Changing the interface of a minibinder against a DUF1330 protein

The starting design was a helical minibinder of 72 residues, modelled against a DUF1330 domain-containing protein from Actinomycetes. Its third helix lay across a site formed by a helical stretch of the target and the neighbouring strands. Nothing here was measured: every structure and every effect on binding is a prediction.

Target sequence: MSETTAPNTTRTPAYSITEVLQVLDPAGAQRYAELTPATVEKFGGRFVVLGASPTAAEGEAGIVAAVVQWPDMETLQAWYDSAEYAPAREIAATAMRRRLIFLPGTAPAA

Starting binder sequence: MDYNPHREAIKRILKIAKEYDIELEDETKERIRKAQEYLKAGSDTAEALGYLFGAGLDLAVIEEKAEEKRRQ

The predicted pose of the binder on its target:
Amino acid sequence: MSETTAPNTTRTPAYSITEVLQVLDPAGAQRYAELTPATVEKFGGRFVVLGASPTAAEGEAGIVAAVVQWPDMETLQAWYDSAEYAPAREIAATAMRRRLIFLPGTAPAA
Amino acid sequence: MDYNPHREAIKRILKIAKEYDIELEDETKERIRKAQEYLKAGSDTAEALGYLFGAGLDLAVIEEKAEEKRRQ
């Protein structure tokens, strides 16, 4: 297999963590769900967790949660700001109440 | 015998709908059918993930409806 030459840098993966707290507009929330995975894939993100009804070990849990791993924080931010994601982002603003947070991963061990 | 959180979510939707006498909308029924089809095929495409995410949202919605009925 031939390999594409890429920048020879070690990237720390980044994570977007979504917790849907309330569905305000079910039809809109469904359109968000339909549009979003393709935009994630385009920017190299990978759903590492997607689940309904998270277990609330302590405190309150949301009703749906997802964790997406990205190549790095710069890529995650580019996705969030992208023309591809913008329609879904605008829908989410009125269709659901959610937390969406971005975190760098812990530096990989050697 | 595979545990799969998406299969469990769909089973819970159907169980709640029956238990609380909640009629599922046609769109919801179709989404469940598609989600089940993708799960059977083992698909992990963007389209499949959209249906699985959507089924999770369906569960959240029906759980809220069930909670509302319990308060009545």

Along that third helix, Ala46 and Leu49 rested against the target's Pro37. In the middle, Phe53 and Leu57 reached toward the strands, and farther along, Ala60 met the target's Ile63 while Val61 met its Val23 and Pro26. The binder's Arg31, Asp58 and Gly54 backbone all formed hydrogen bonds with the target's Gln30. Each variant made one substitution in the template, meaning the best design up to that point.

The computed result for G50F was much weaker binding. The binder's Gly50, in the third helix, had only grazed the target's Ala33 and Pro37, and with phenylalanine there the binder could not be placed reliably. Glycine has no side chain, so its sparse contacts may have reflected a close approach with no room for a ring.

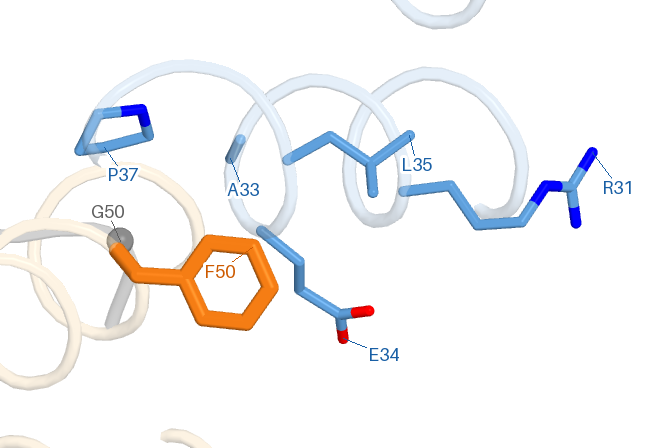
G50F laid onto the template's pose, with the old residue in gray, the new in orange and target residues including Ala33, Glu34 and Pro37 in blue. The close-ups each come from a single predicted structure, whose polar contacts are dashed; the description keeps to bonds found in a majority of the models.

Set against the template, the R31I variant was predicted to bind more weakly. Arg31, on the binder's second helix, had both leaned on the target's Gln30 and hydrogen-bonded to it. Isoleucine kept the packing but had no polar group for the bond, and a new contact between the binder's Leu57 and the target's Val20 evidently did not compensate.

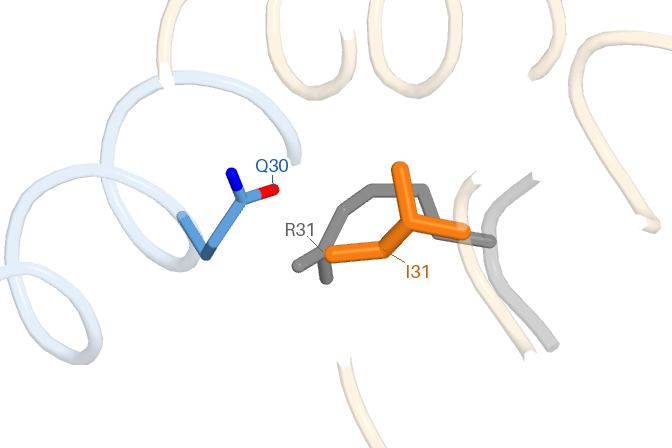
R31I beside the target's Gln30.

Between the template and the D58A variant, neither emerged as the better predicted binder. Alanine gave up the hydrogen bond from Asp58, on the third helix, to the target's Gln30. Meanwhile the binder's Arg31 traded its own bond to Gln30 for a salt bridge with the target's Glu34, which may have offset the loss. The template kept Asp58.

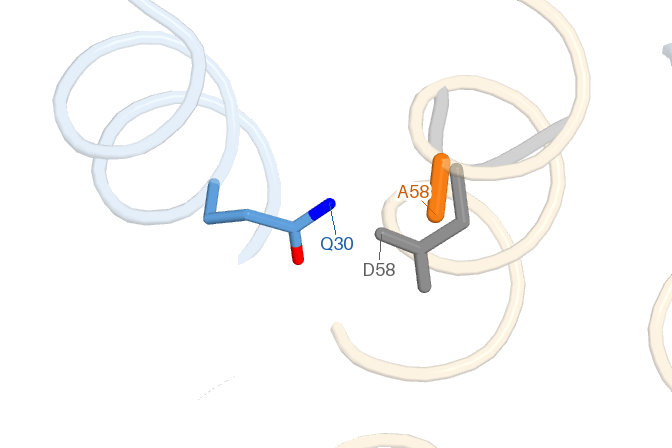
D58A beside the target's Gln30.

With F53V, the modelled interface became weaker. Phe53 had touched the target's Tyr32, Ala33, Leu50 and Val64, bridging helix and strands. Valine reached only Ala33 and Leu50, suggesting that hydrophobic character could not replace the reach of the ring.

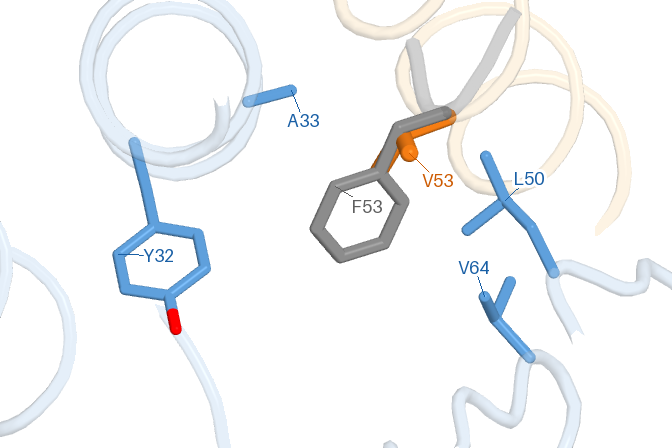
F53V among the target's Tyr32, Ala33, Leu50 and Val64.

For F53P, the calculation gave much weaker binding. The ring was gone, and no dependable bound arrangement emerged. Proline also lacks the backbone hydrogen that holds a helix together, so it probably disturbed the binder's main contact helix as well.

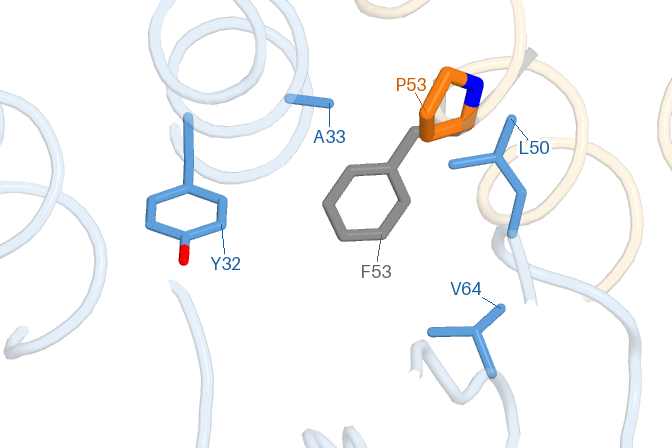
F53P with the target's Tyr32, Ala33, Leu50 and Val64.

Compared with the template, the F53Y variant was predicted to bind much more tightly, and it became the new template. Tyrosine kept the contacts with the target's Tyr32, Ala33 and Leu50, and touched Gly51 in place of Val64. The hydroxyl made no identified hydrogen bond. The slightly longer aromatic side chain may have fitted better, though the contacts alone did not explain so large a gain.

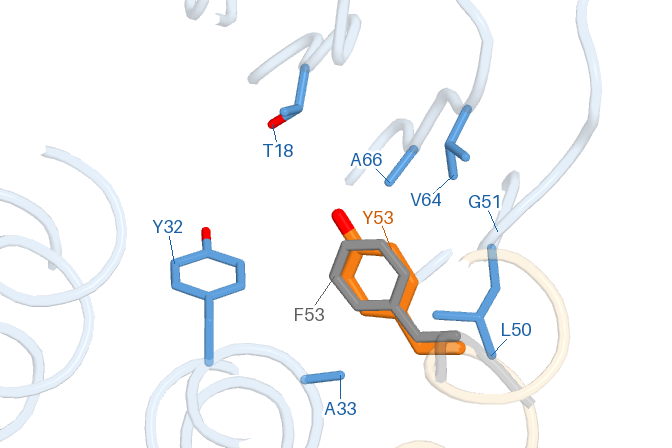
F53Y among target residues including Tyr32, Ala33, Leu50, Gly51 and Val64.

Of the new template and its G50L variant, the template was by far the better predicted binder. Where glycine had skimmed the target's Ala33 and Pro37, leucine left the binder without a convincing placement. A flexible aliphatic side chain seemed to fit this gap no better than a ring.

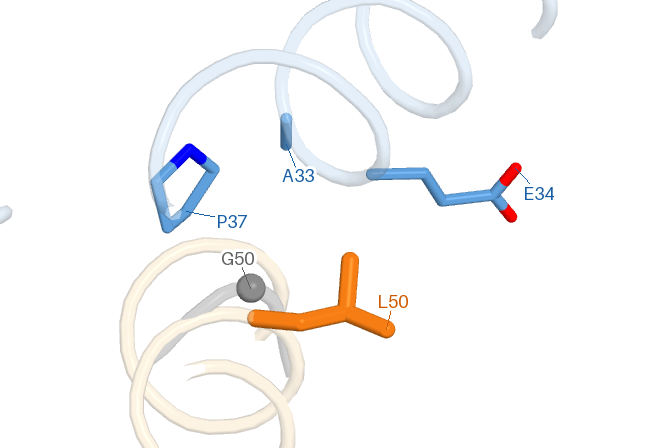
G50L facing the target's Ala33, Glu34 and Pro37.

Under L57W, the predicted interface grew much weaker. The binder's Leu57 had rested on the target's Ala29 and Val64, and tryptophan added Val20, Val23 and Met96. Elsewhere, the binder's His6 gained a hydrogen bond to the backbone of the target's Leu50, while the binder's Val61 lost Val23. The bulky double ring may have crowded the site despite its wider contacts.

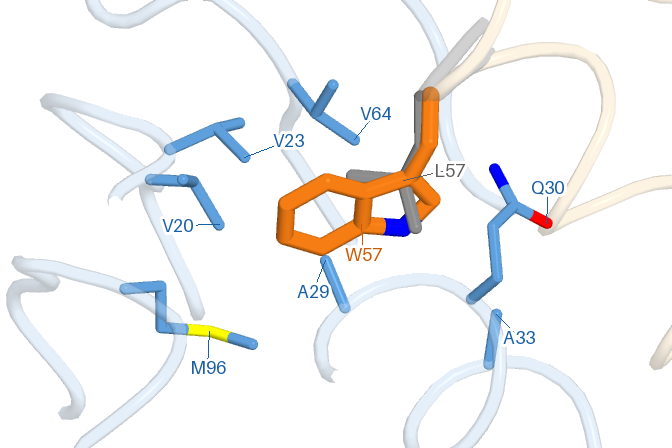
L57W among target residues including Val20, Val23, Ala29, Val64 and Met96.

Binding computed for Y53Q was weaker. Glutamine still lay against the target's Ala33 and Leu50, and it hydrogen-bonded to Thr36 and the Ala33 backbone, but it lost tyrosine's contacts with Tyr32 and Gly51. The bond from the binder's His6 to the target's Leu50 backbone appeared too. These polar gains apparently fell short of replacing a broad aromatic face.

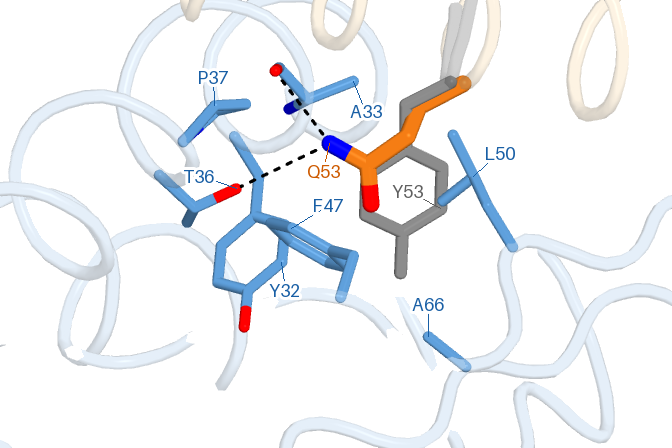
Y53Q with target residues including Tyr32, Ala33, Thr36 and Leu50.

Next to the template, the Y53L variant was expected to bind far more weakly. Leucine also kept the target's Ala33 and Leu50 and lost Tyr32 and Gly51, but its side chain could offer no hydrogen bonds in return. That may be why it cost more than glutamine.

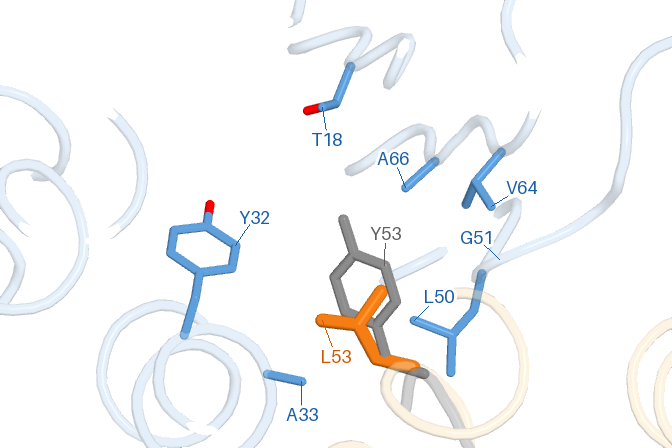
Y53L with target residues including Tyr32, Ala33, Leu50 and Gly51.

Between the R31N variant and the template, the prediction strongly favored the template. Asparagine touched the target's Gln30 without reproducing arginine's hydrogen bond, although the binder's His6 again bonded to the target's Leu50 backbone. Polarity alone was evidently not enough, and arginine's length or charge probably mattered.

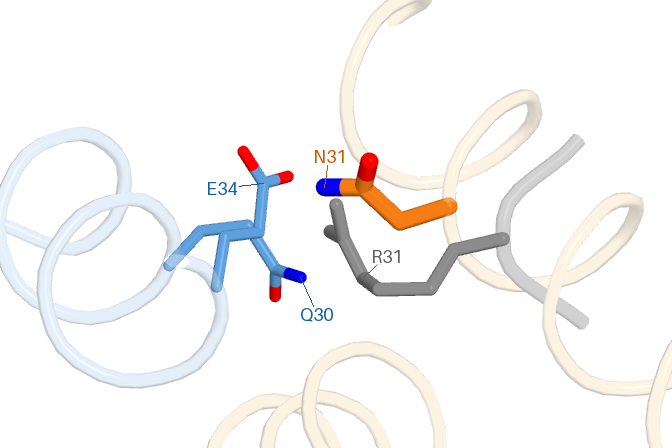
R31N near the target's Gln30 and Glu34.

With G50Y, the modelled interface became much weaker. Glycine's glancing contact with the target's Ala33 and Pro37 again gave way to a complex with no reliable arrangement. Phenylalanine, leucine and tyrosine all pointed to a lack of space at this position.

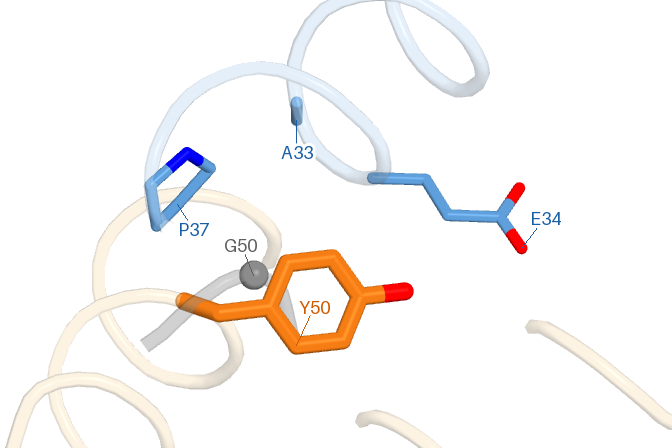
G50Y facing the target's Ala33, Glu34 and Pro37.

The calculation for H6D returned much weaker binding. His6, on the binder's first helix, had rested on the target's Leu50, whereas aspartate only brushed Leu50 and Gly51. The binder's Tyr53 and Leu57 also lost the target's Gly51 and Val64, respectively. A short, charged side chain is a poor cover for leucine, and the change seemed to loosen the neighbouring packing.

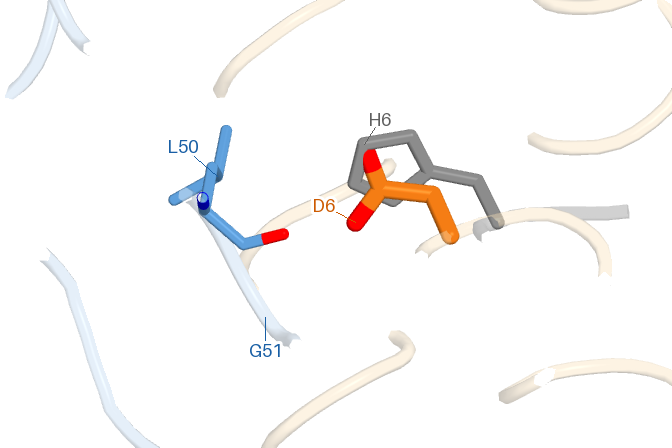
H6D beside the target's Leu50 and Gly51.

Relative to the template, the A46E variant bound much more weakly in the prediction. Glutamate retained alanine's contacts with the target's Pro37 and Ala38 but brought a negative charge close to its Glu41, making repulsion a likely cause. The binder's Tyr53 also lost the target's Gly51, while His6 gained its bond to the target's backbone.

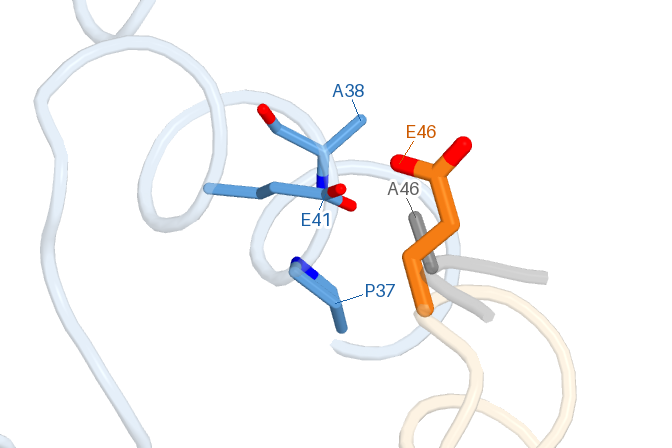
A46E near the target's Pro37, Ala38 and Glu41.

Of the L57S variant and the template, the better modelled binder was the template, by a wide margin. Leucine had covered the target's Ala29 and Val64, and with serine no trustworthy complex was found. A small polar residue presumably left this hydrophobic patch unfilled.

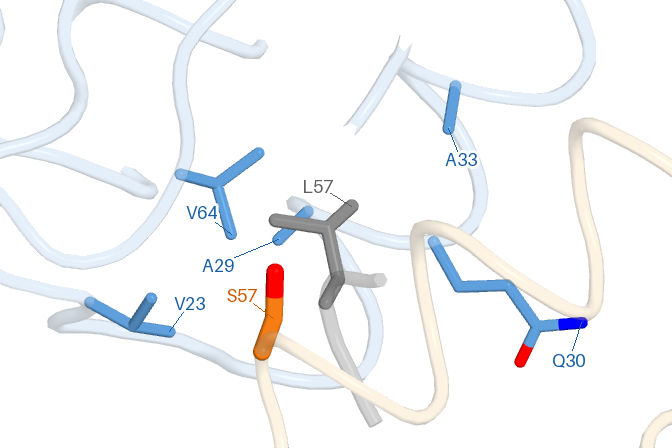
L57S with target residues including Val23, Ala29 and Val64.

Under R31Y, the computed interface weakened sharply. Tyrosine lay against the target's Gln30 and Glu34, and the binder's Leu57 picked up the target's Val20. However, Gln30 lost its hydrogen bonds to both the binder's position 31 and its Gly54 backbone. The extra packing seemed a poor trade for that polar network.

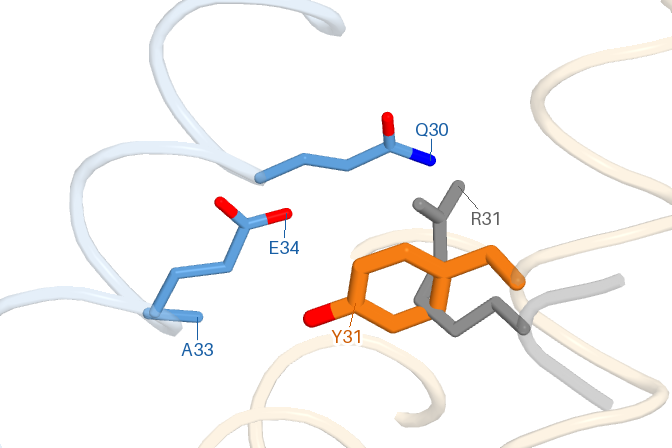
R31Y near the target's Gln30, Ala33 and Glu34.

The predicted effect of L49P was much weaker binding. The binder's Leu49 had touched the target's Pro37 and Leu50, and proline kept only Pro37. The binder's Ala46 came away from Pro37 and Ala38, and its Tyr53 from Gly51, although His6 gained its bond to the target's backbone. Losses on both sides of the proline suggested a distorted third helix.

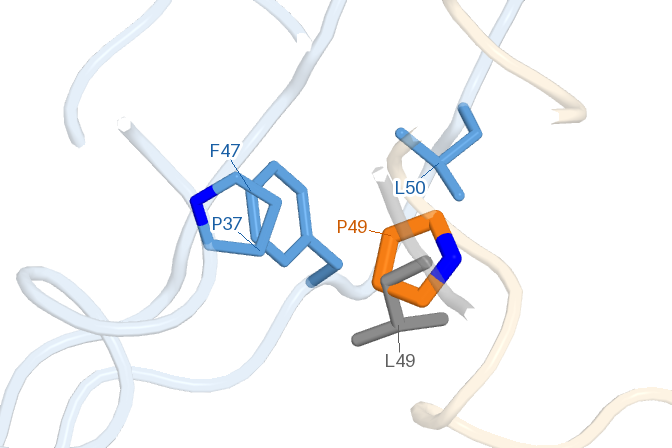
L49P with the target's Pro37, Phe47 and Leu50.

Set against the template, the L57F variant was predicted to bind more tightly, and the substitution was carried forward alongside F53Y. Phenylalanine kept the target's Ala29 and Val64 and added Val20, Val23, Ala33 and Met96. The binder's Tyr53 also gained the target's Phe47 and Ala66. Tryptophan had reached much the same patch, so the difference probably lay in fit, with a single ring filling the space without crowding it.

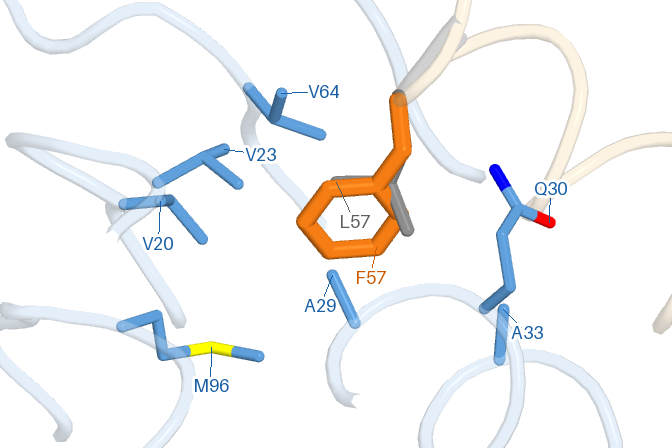
L57F among target residues including Val20, Val23, Ala29, Ala33, Val64 and Met96.

Between this template and its A60Y variant, the template was much the better predicted binder. Ala60, farther along the third helix, had touched the target's Ile63. Tyrosine added the target's Val23, and the binder's His6 bonded to the target's backbone, but Tyr53 lost its contact with the target's Phe47. Bulk at the edge may have shifted the central packing, though the contacts only partly explained the size of the drop.

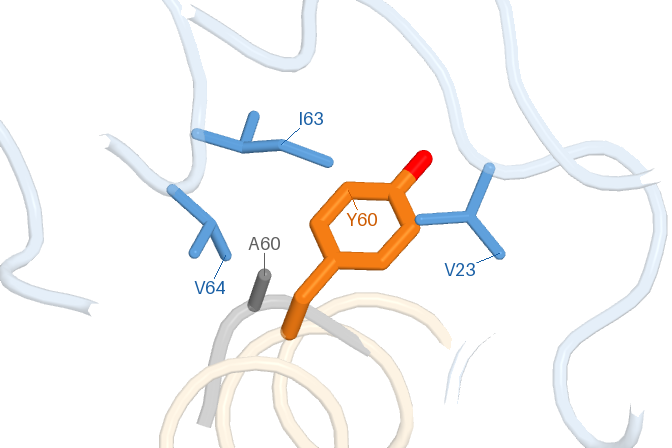
A60Y beside the target's Val23, Ile63 and Val64.

The best design overall was F53Y+L57F, which had a confidently modelled interface and was predicted to bind far better than the starting design.

Final binder sequence: MDYNPHREAIKRILKIAKEYDIELEDETKERIRKAQEYLKAGSDTAEALGYLYGAGFDLAVIEEKAEEKRRQ

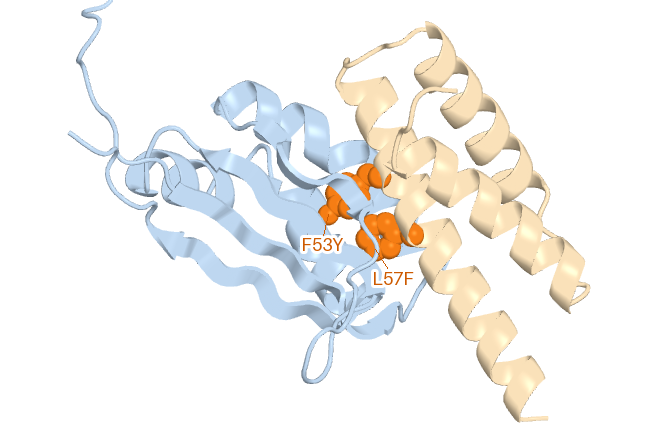
The final complex, with the target in pale blue, the binder in pale orange and the side chains changed by F53Y+L57F as orange spheres.

The predictions favored a binder with two aromatic residues on one face of an unbroken helix. At position 53, tyrosine did best, spanning the target's Tyr32 and Ala33 and the strands beside them, while valine, leucine and glutamine fell short. At position 57, phenylalanine suited the hydrophobic patch around the target's Val20, Val23, Val64 and Met96, where tryptophan seemed too large and serine too small and polar.

Around that core, the predictions favored keeping the binder's Arg31 bonded to the target's Gln30, and its His6 and Leu49 against the target's Leu50. The binder's Asp58 could give way to alanine at no clear cost. The changes to avoid in the binder were bulky residues in place of Gly50, tyrosine in place of Ala60, acidic side chains at positions 6 and 46, and proline within the third helix.